Client: The target is a helix-turn-helix domain-containing protein from Phyllobacteriaceae: MTATDPLLKAREVADMLRISIPSLYRRIDDGTIPPPIKLGHLSRWSRADVMAALASAKGREAAHGRSR

The starting binder is an antibody Fv, numbered sequentially along each chain: VH: EVKLVESGGGLVQPGGSLKLSCATSGFTVSSFNMYWVRQNSEKRLEWVAFIRGKNGKIFYADIVKGRFTISRDNAKNTLYLQMSRLKSEDTAMYYCTRYDLRYDPESNEDYVDDDWGQGTLVTVSA VL: DIQMTQTTSSLSASLGDRVTISCRASQDVDEILNWYQQKPDGTVKLLIFYAEYLNSGVPSRFSGSGSGTDYSLTISNLEQEDIATYFCQQTEDYPYTFGGGTKLEIL

Predicted structure:
Amino acid sequence: MTATDPLLKAREVADMLRISIPSLYRRIDDGTIPPPIKLGHLSRWSRADVMAALASAKGREAAHGRSR
Amino acid sequence: EVKLVESGGGLVQPGGSLKLSCATSGFTVSSFNMYWVRQNSEKRLEWVAFIRGKNGKIFYADIVKGRFTISRDNAKNTLYLQMSRLKSEDTAMYYCTRYDLRYDPESNEDYVDDDWGQGTLVTVSA
Amino acid sequence: DIQMTQTTSSLSASLGDRVTISCRASQDVDEILNWYQQKPDGTVKLLIFYAEYLNSGVPSRFSGSGSGTDYSLTISNLEQEDIATYFCQQTEDYPYTFGGGTKLEIL
Repeated sequence: MTATDPLLKAREVADMLRISIPSLYRRIDDGTIPPPIKLGHLSRWSRADVMAALASAKGREAAHGRSR
Repeated sequence: EVKLVESGGGLVQPGGSLKLSCATSGFTVSSFNMYWVRQNSEKRLEWVAFIRGKNGKIFYADIVKGRFTISRDNAKNTLYLQMSRLKSEDTAMYYCTRYDLRYDPESNEDYVDDDWGQGTLVTVSA
Repeated sequence: DIQMTQTTSSLSASLGDRVTISCRASQDVDEILNWYQQKPDGTVKLLIFYAEYLNSGVPSRFSGSGSGTDYSLTISNLEQEDIATYFCQQTEDYPYTFGGGTKLEIL
């Protein structure tokens, strides 16, 4: 993880995933997306953590789509 | 039908205590995020306390922390607010509320379960 | 605490008008902002959640917008039933704070 990897706001995360902000918070509540890092009152996400969570969600969907 | 009915308000002297109740029906109180919100005589709304349905975690506004306790009785489907060391600035109409972010897969739309009771008046006066 | 400011405490308009009610946060609330309507009888109802999403059952003449610290509620084609006080609230971080309200009167 590099020092130049910028933290993302909720809108930026939602846009990156092509979902609504309400959907983002539902995905946080169900554990699909990590909760934000709190900087005082501010909520921010690491891009790497969001991308890692997305990769894990794709793996889970592939497994659920198989009858084994 | 969802209903929230607050009770337990009244007139109390400074330093006194009251316990507010919110009887709920039409949903399971422990499954939803539940709040106490108050409105003073100048019509200002102020969030007081929150209990998270999922894990029961509790949060308070700083101005009531240490004096108020939110709790719930799942068997009675009831939310409570125990108030102690009351001050004149605690005079308000106290509302029990539900606010829970939901999703309707049929319409593919997000919505909020938003419910407010009618309120119970607490007056702190010498 | 995050302070929410509605600088206009009272607003008068005519039936059919379009009005905009403003709300400013003391810091970025990342669009996690609600708009509530309180009727004269005291009844409170959520209109808009997360800055822009219309809640179920709310007429489409209501809309919300904004980002960062500046948010607004727009009511188009005002109707008599829109006589109420409108409050913004942030739920980005504790304590969840409300604006002071904007009372709408129809001439």

What does the site look like?

Consultant: Target helices present R11 and a stretch with I21, P22, Y25, R26 and D29. Its strands supply K38, L42, S43 and R44, and its loops K9, S20, G40 and H41. The surface is thus largely basic, with a hydrophobic patch around P22. All structures and edit effects here are inferred from computation, not measured.

Client: Taking the starting design as the baseline, what does heavy-chain L101F do?

Consultant: It is predicted to bind more weakly. The leucine rests against the target's P22 and R26. A rigid ring may fit poorly there, but the candidate has no reliable pose to confirm that.

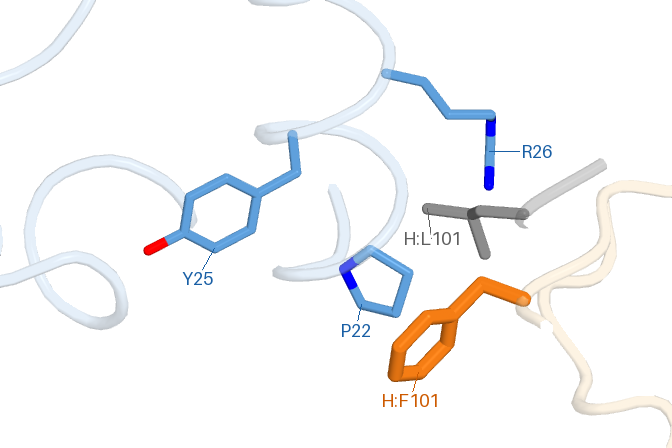
Heavy-chain L101F near the target's P22, Y25 and R26, with the old side chain gray, the new one orange and target residues blue. Throughout, dashed lines are the polar contacts of just the one model drawn; a bond that most other predictions lack is treated as absent in the text.

Client: And heavy-chain D110Y?

Consultant: The predicted effect is negative. The aspartate forms a salt bridge with the target's R26, hydrogen-bonds to S20 and touches P22. Tyrosine removes the charge that plausibly anchors this loop, and its own placement is uncertain.

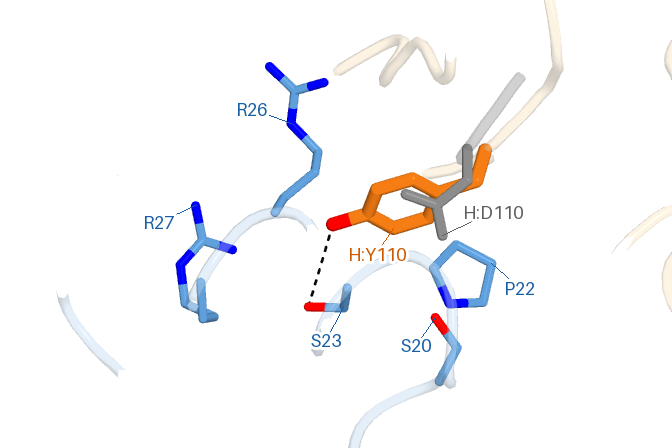
Heavy-chain D110Y with the target's S20, P22, S23, R26 and R27.

Client: What about light-chain D30W?

Consultant: That candidate is less likely to bind, by the model. The aspartate lies against the target's K9 and hydrogen-bonds to the A10 backbone. Tryptophan may be too bulky for such a close approach, though no dependable pose emerges.

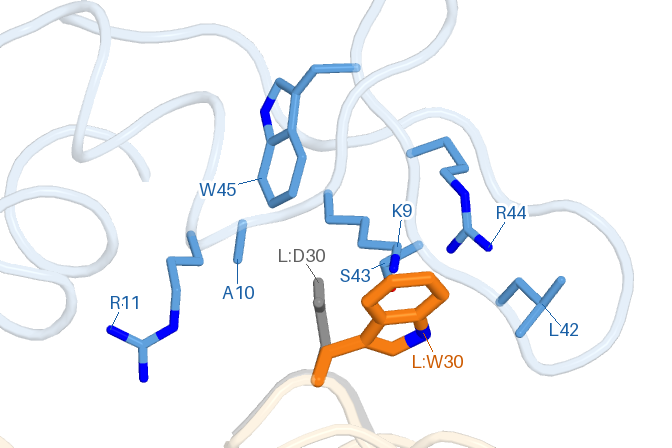
Light-chain D30W with the target's K9, A10, R11 and R44.

Client: How does heavy-chain R102K compare?

Consultant: Predicted binding is essentially unchanged. Arginine and lysine both only graze the target's R26, so there seems little to gain or lose. The baseline keeps its arginine.

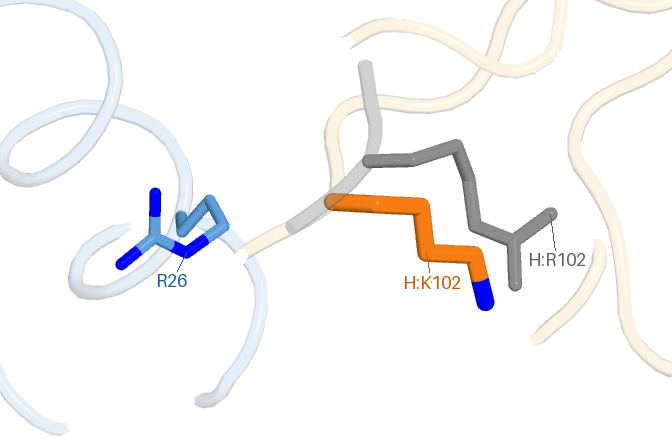
Heavy-chain R102K beside the target's R26.

Client: What happens with light-chain Q27S+D28E?

Consultant: This pair is predicted to bind more tightly and becomes the baseline. The glutamine lies against the target's H41, while serine just brushes H41 and L42. Glutamate preserves the aspartate's salt bridges to the target's K9 and R44. Its extra reach may suit them, but the contacts show no clear gain, and neither edit can be credited alone.

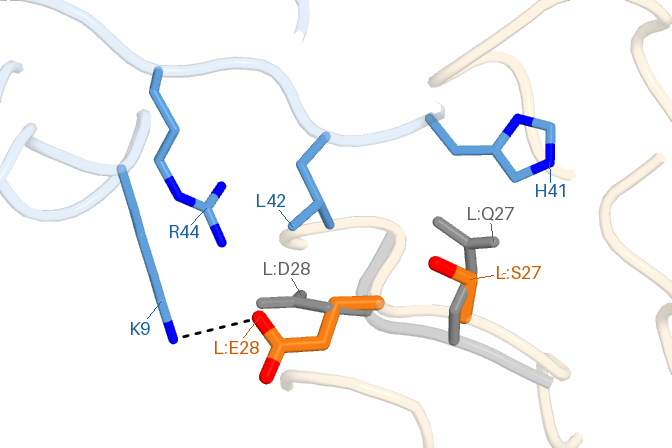
Light-chain Q27S+D28E with the target's K9, H41, L42 and R44.

Client: And light-chain Y53R?

Consultant: The predicted effect is strongly negative. The tyrosine covers the target's S20 and P22, and aromatic rings pack well against proline. Arginine trades that ring for a positive charge near a basic target, a plausible cause, although the model cannot place it with confidence.

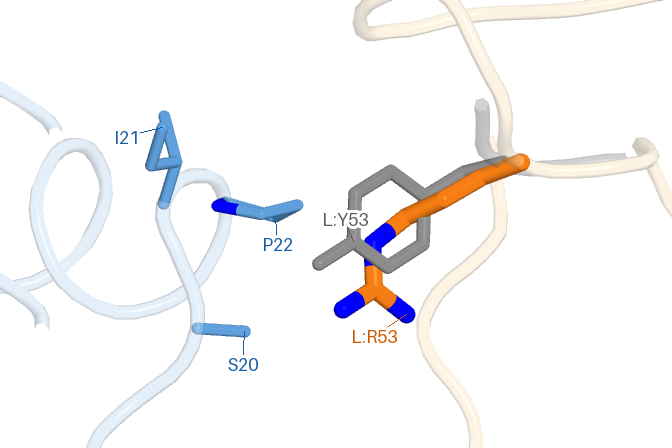
Light-chain Y53R with the target's S20, I21 and P22.

Client: What of heavy-chain R102L+D110S?

Consultant: Together they are predicted to weaken binding. Leucine, like the arginine, hardly meets the target's R26. Serine still touches the target's P22, but offers R26 a hydrogen bond in place of a salt bridge. The lost charge pair is a likely cause, consistent with heavy-chain D110Y, though the leucine may contribute.

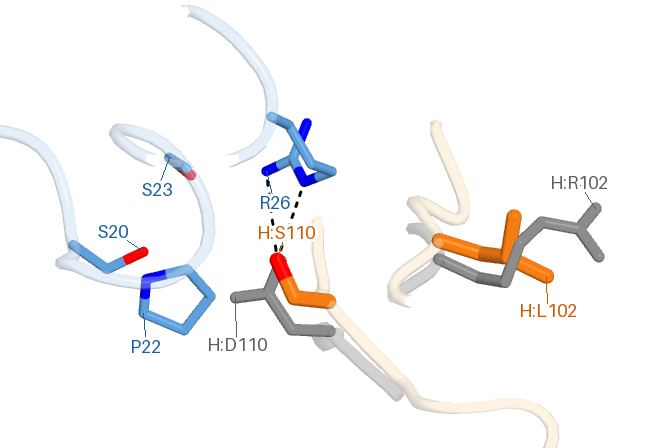
Heavy-chain R102L+D110S with the target's S20, P22, S23 and R26.

Client: How does heavy-chain L101N with light-chain Y50R fare?

Consultant: It is far less likely to bind, by the model. In the baseline, the leucine contacts the target's P22 and R26, and the tyrosine covers I21, P22 and Y25. Both replacements bring polar groups to a hydrophobic patch, which may be the trouble. The pose is unreliable, and the two effects cannot be separated.

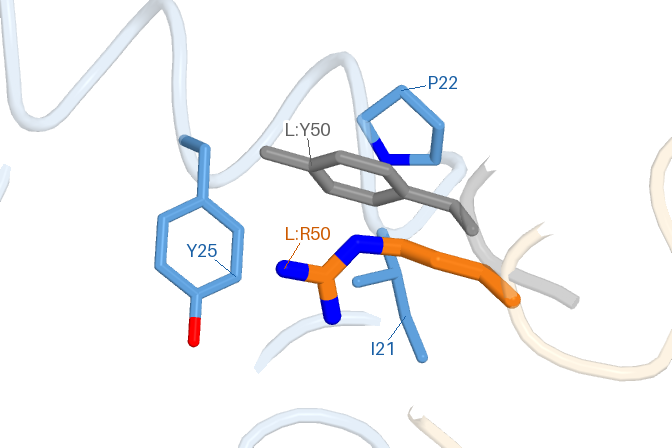
Light-chain Y50R with the target's I21, P22 and Y25.

Client: And light-chain D30P+Y53L?

Consultant: Much weaker binding is predicted. In this baseline the aspartate pairs with the target's R44, and the tyrosine lies on S20 and P22. Proline removes a charge and constrains the loop, while leucine gives up the flat ring. Either could matter, and there is no trustworthy pose to consult.

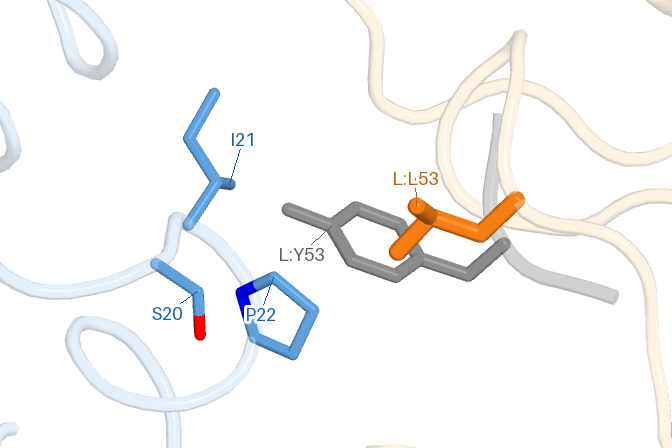
Light-chain Y53L with the target's S20, I21 and P22.

Client: What does light-chain Y50V do?

Consultant: The predicted effect is positive, so it joins the baseline. Valine keeps the tyrosine's contacts with the target's I21 and P22 but gives up Y25. Elsewhere, heavy-chain R52 gains a salt bridge to the target's D29, and heavy-chain R102 gains a backbone hydrogen bond with the target's R26. A smaller nonpolar side chain may let the heavy chain settle closer.

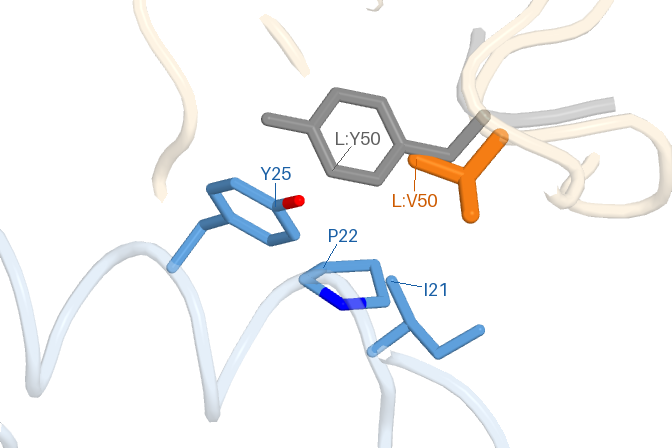
Light-chain Y50V with the target's I21, P22 and Y25.

Client: What about heavy-chain R102V with light-chain E31Y?

Consultant: This candidate is predicted to bind much more weakly. Tyrosine touches the target's R11 and I21 but cannot reproduce the glutamate's salt bridge to R11. With valine, the backbone hydrogen bond to the target's R26 fades to a glancing contact. Two polar interactions disappear together, so neither edit can take all the blame.

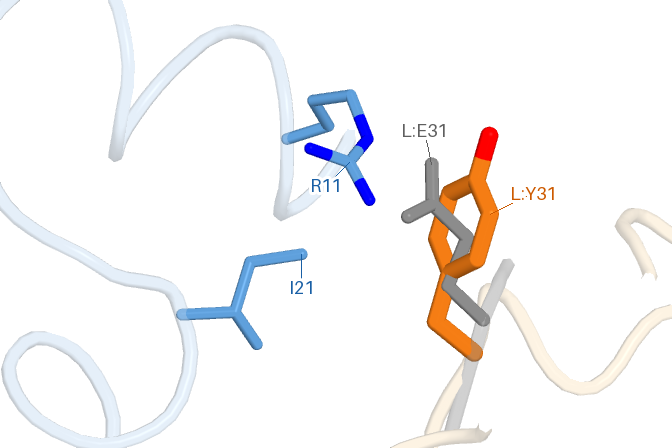
Light-chain E31Y with the target's R11 and I21.

Client: And light-chain D93N?

Consultant: By the model, it is less likely to bind. Asparagine still touches the target's H41 but loses the hydrogen bond to it, and the salt bridge with K38 becomes an ordinary hydrogen bond. Light-chain E92 also loses its bond to the backbone of the target's S43. Since the shape barely changes, the charge appears to matter.

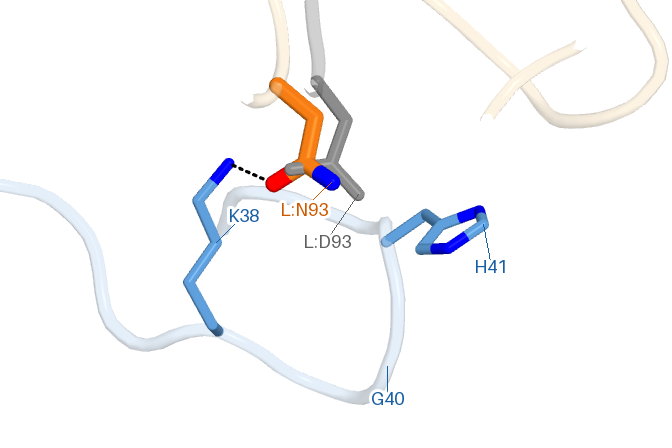
Light-chain D93N with the target's K38, G40 and H41.

Client: How does light-chain E92D compare?

Consultant: Tighter binding is predicted, and the baseline takes this edit. Aspartate keeps the backbone hydrogen bond with the target's K38 and one bond to S43, while losing the one to the S43 backbone. Light-chain E28 gains contact with the target's L42. The shorter acid may fit more snugly against the strands, though the contacts only partly explain the gain.

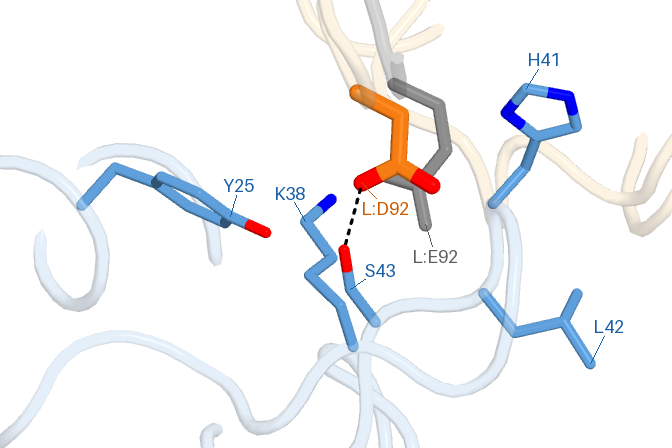
Light-chain E92D with the target's Y25, K38, H41, L42 and S43.

Client: What happens with heavy-chain Y103F and light-chain I32N?

Consultant: Their predicted effect is strongly negative. Phenylalanine rests on the target's R26 as the tyrosine does. Asparagine keeps the isoleucine's contact with the target's Y25 and adds a hydrogen bond. Other contacts shift, with light-chain S27 and E28 leaving the target's H41 and L42. Putting a polar group against the Y25 ring may be costly, but this pair does not isolate that change.

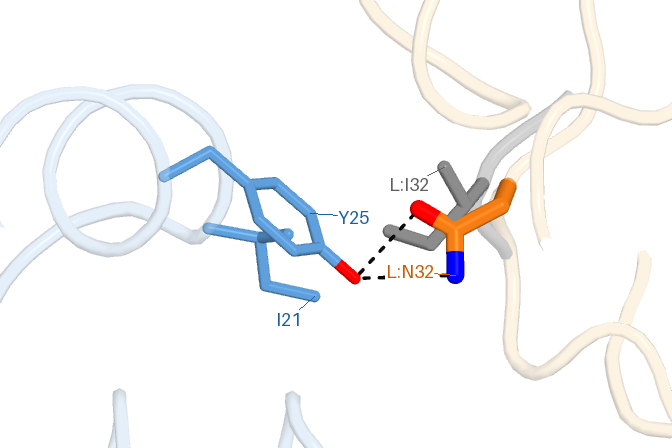
Light-chain I32N with the target's I21 and Y25.

Client: And light-chain I32S?

Consultant: It is predicted to bind far more weakly. Serine hydrogen-bonds to the target's Y25 but loses the isoleucine's packing. Light-chain V50 picks up contact with that tyrosine, while light-chain E31 leaves the target's I21. Both polar replacements gain a hydrogen bond and fare poorly, suggesting that the ring is better served by a nonpolar partner.

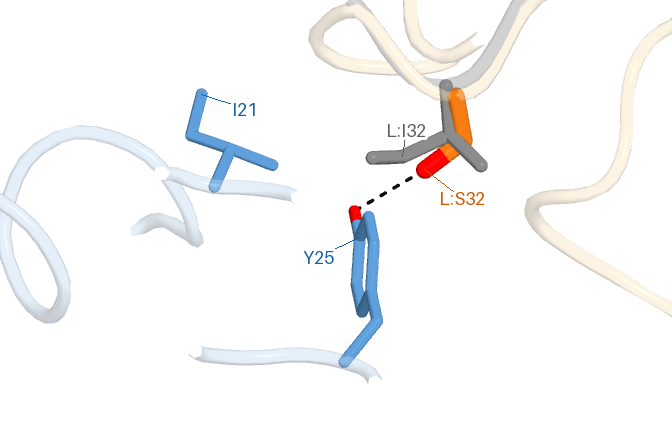
Light-chain I32S with the target's I21 and Y25.

Client: What about light-chain F49V?

Consultant: The model makes binding much less likely. This framework phenylalanine reaches the target's P22, whereas valine has no lasting target contact. Heavy-chain R102 loses its bond with the target's R26, and light-chain E28 and E31 lose packing. New contacts with the target's S20 and S23 apparently do not compensate. The ring probably helps seat the whole interface.

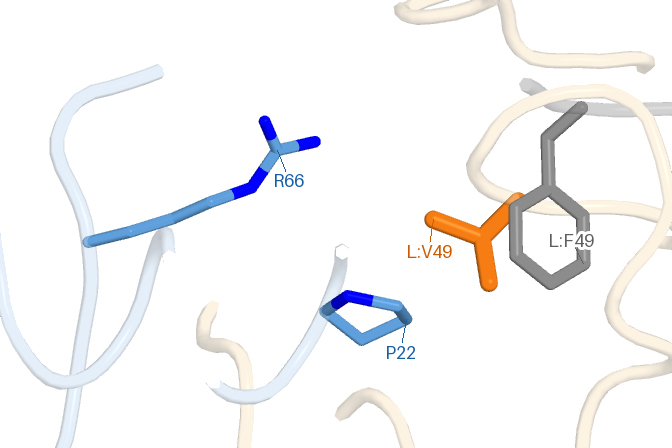
Light-chain F49V with the target's P22 and R66.

Client: How does light-chain D30T fare?

Consultant: The predicted effect is large and negative. Threonine touches the target's A10 but gives up the salt bridge to R44. Light-chain D92 gains a bridge to the target's K38, yet light-chain S27 and E31 slip off the target's H41 and I21. Losing the acid plausibly unsettles this loop.

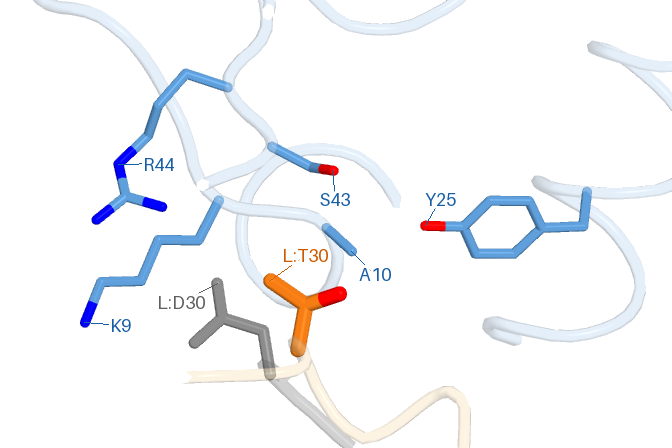
Light-chain D30T with the target's K9, A10, S43 and R44.

Client: And light-chain D30E?

Consultant: It is predicted to bind more weakly, with a smaller drop than threonine gives. Glutamate keeps the bridge to the target's R44, touches K9 and A10, and hydrogen-bonds to the A10 backbone. Heavy-chain K54 gains a bond to the target's D29 backbone, while light-chain S27 loses the target's H41. These mostly added contacts do not explain the decline, but length may matter here as well as charge.

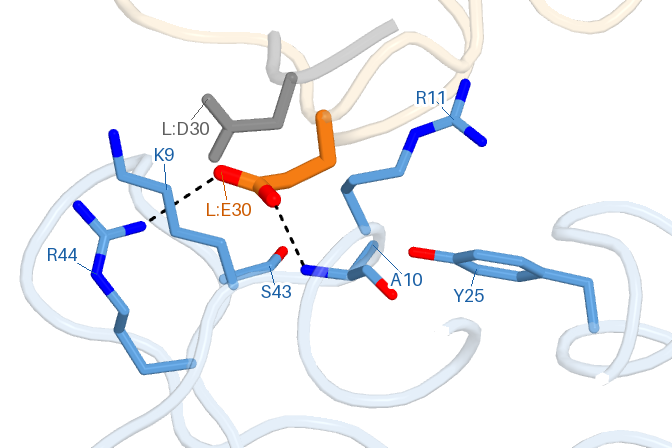
Light-chain D30E with the target's K9, A10, R11 and R44.

Client: Which design comes out best overall?

Consultant: The one with light-chain Q27S+D28E+Y50V+E92D and an unchanged heavy chain. It is far more likely to bind than the start, by the model, though its predicted interface is only moderately confident.

Its sequence is: VH: EVKLVESGGGLVQPGGSLKLSCATSGFTVSSFNMYWVRQNSEKRLEWVAFIRGKNGKIFYADIVKGRFTISRDNAKNTLYLQMSRLKSEDTAMYYCTRYDLRYDPESNEDYVDDDWGQGTLVTVSA VL: DIQMTQTTSSLSASLGDRVTISCRASSEVDEILNWYQQKPDGTVKLLIFVAEYLNSGVPSRFSGSGSGTDYSLTISNLEQEDIATYFCQQTDDYPYTFGGGTKLEIL

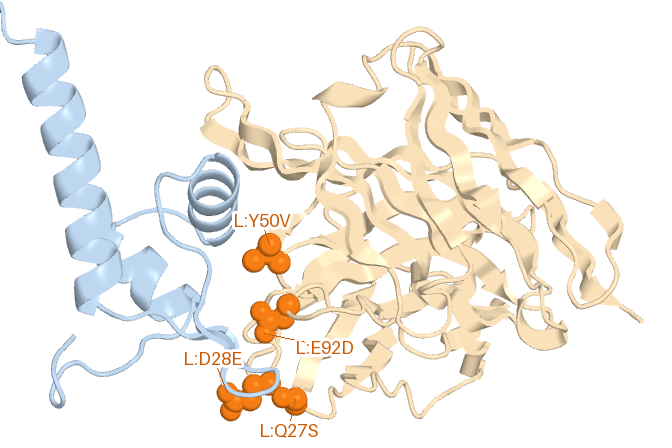
The final complex, with the target pale blue, the binder pale orange and side chains that differ from the start as orange spheres.

Client: So what does this target want from a binder?

Consultant: The predictions favor acids facing its basic residues. Light-chain E28 pairs with the target's K9 and R44, light-chain D30 with its R44, light-chain D93 with its K38, and heavy-chain D110 with its R26. Light-chain E31 and E52 meet the target's R11, though neither is tested alone. Length counts too, with aspartate favored over glutamate at light-chain positions 30 and 92.

Around the target's I21, P22 and Y25, the predictions favor nonpolar side chains of particular sizes: rings at light-chain 49 and 53, a compact valine at light-chain 50, and isoleucine at light-chain 32. Beside the target's R26, leucine is preferred to phenylalanine at heavy-chain 101.

They argue against neutralizing those acids, replacing them with bulky aromatics, or bringing arginine or small polar groups onto the hydrophobic patch. An added hydrogen bond is not enough by itself, as several candidates gain one and are still predicted to bind more weakly.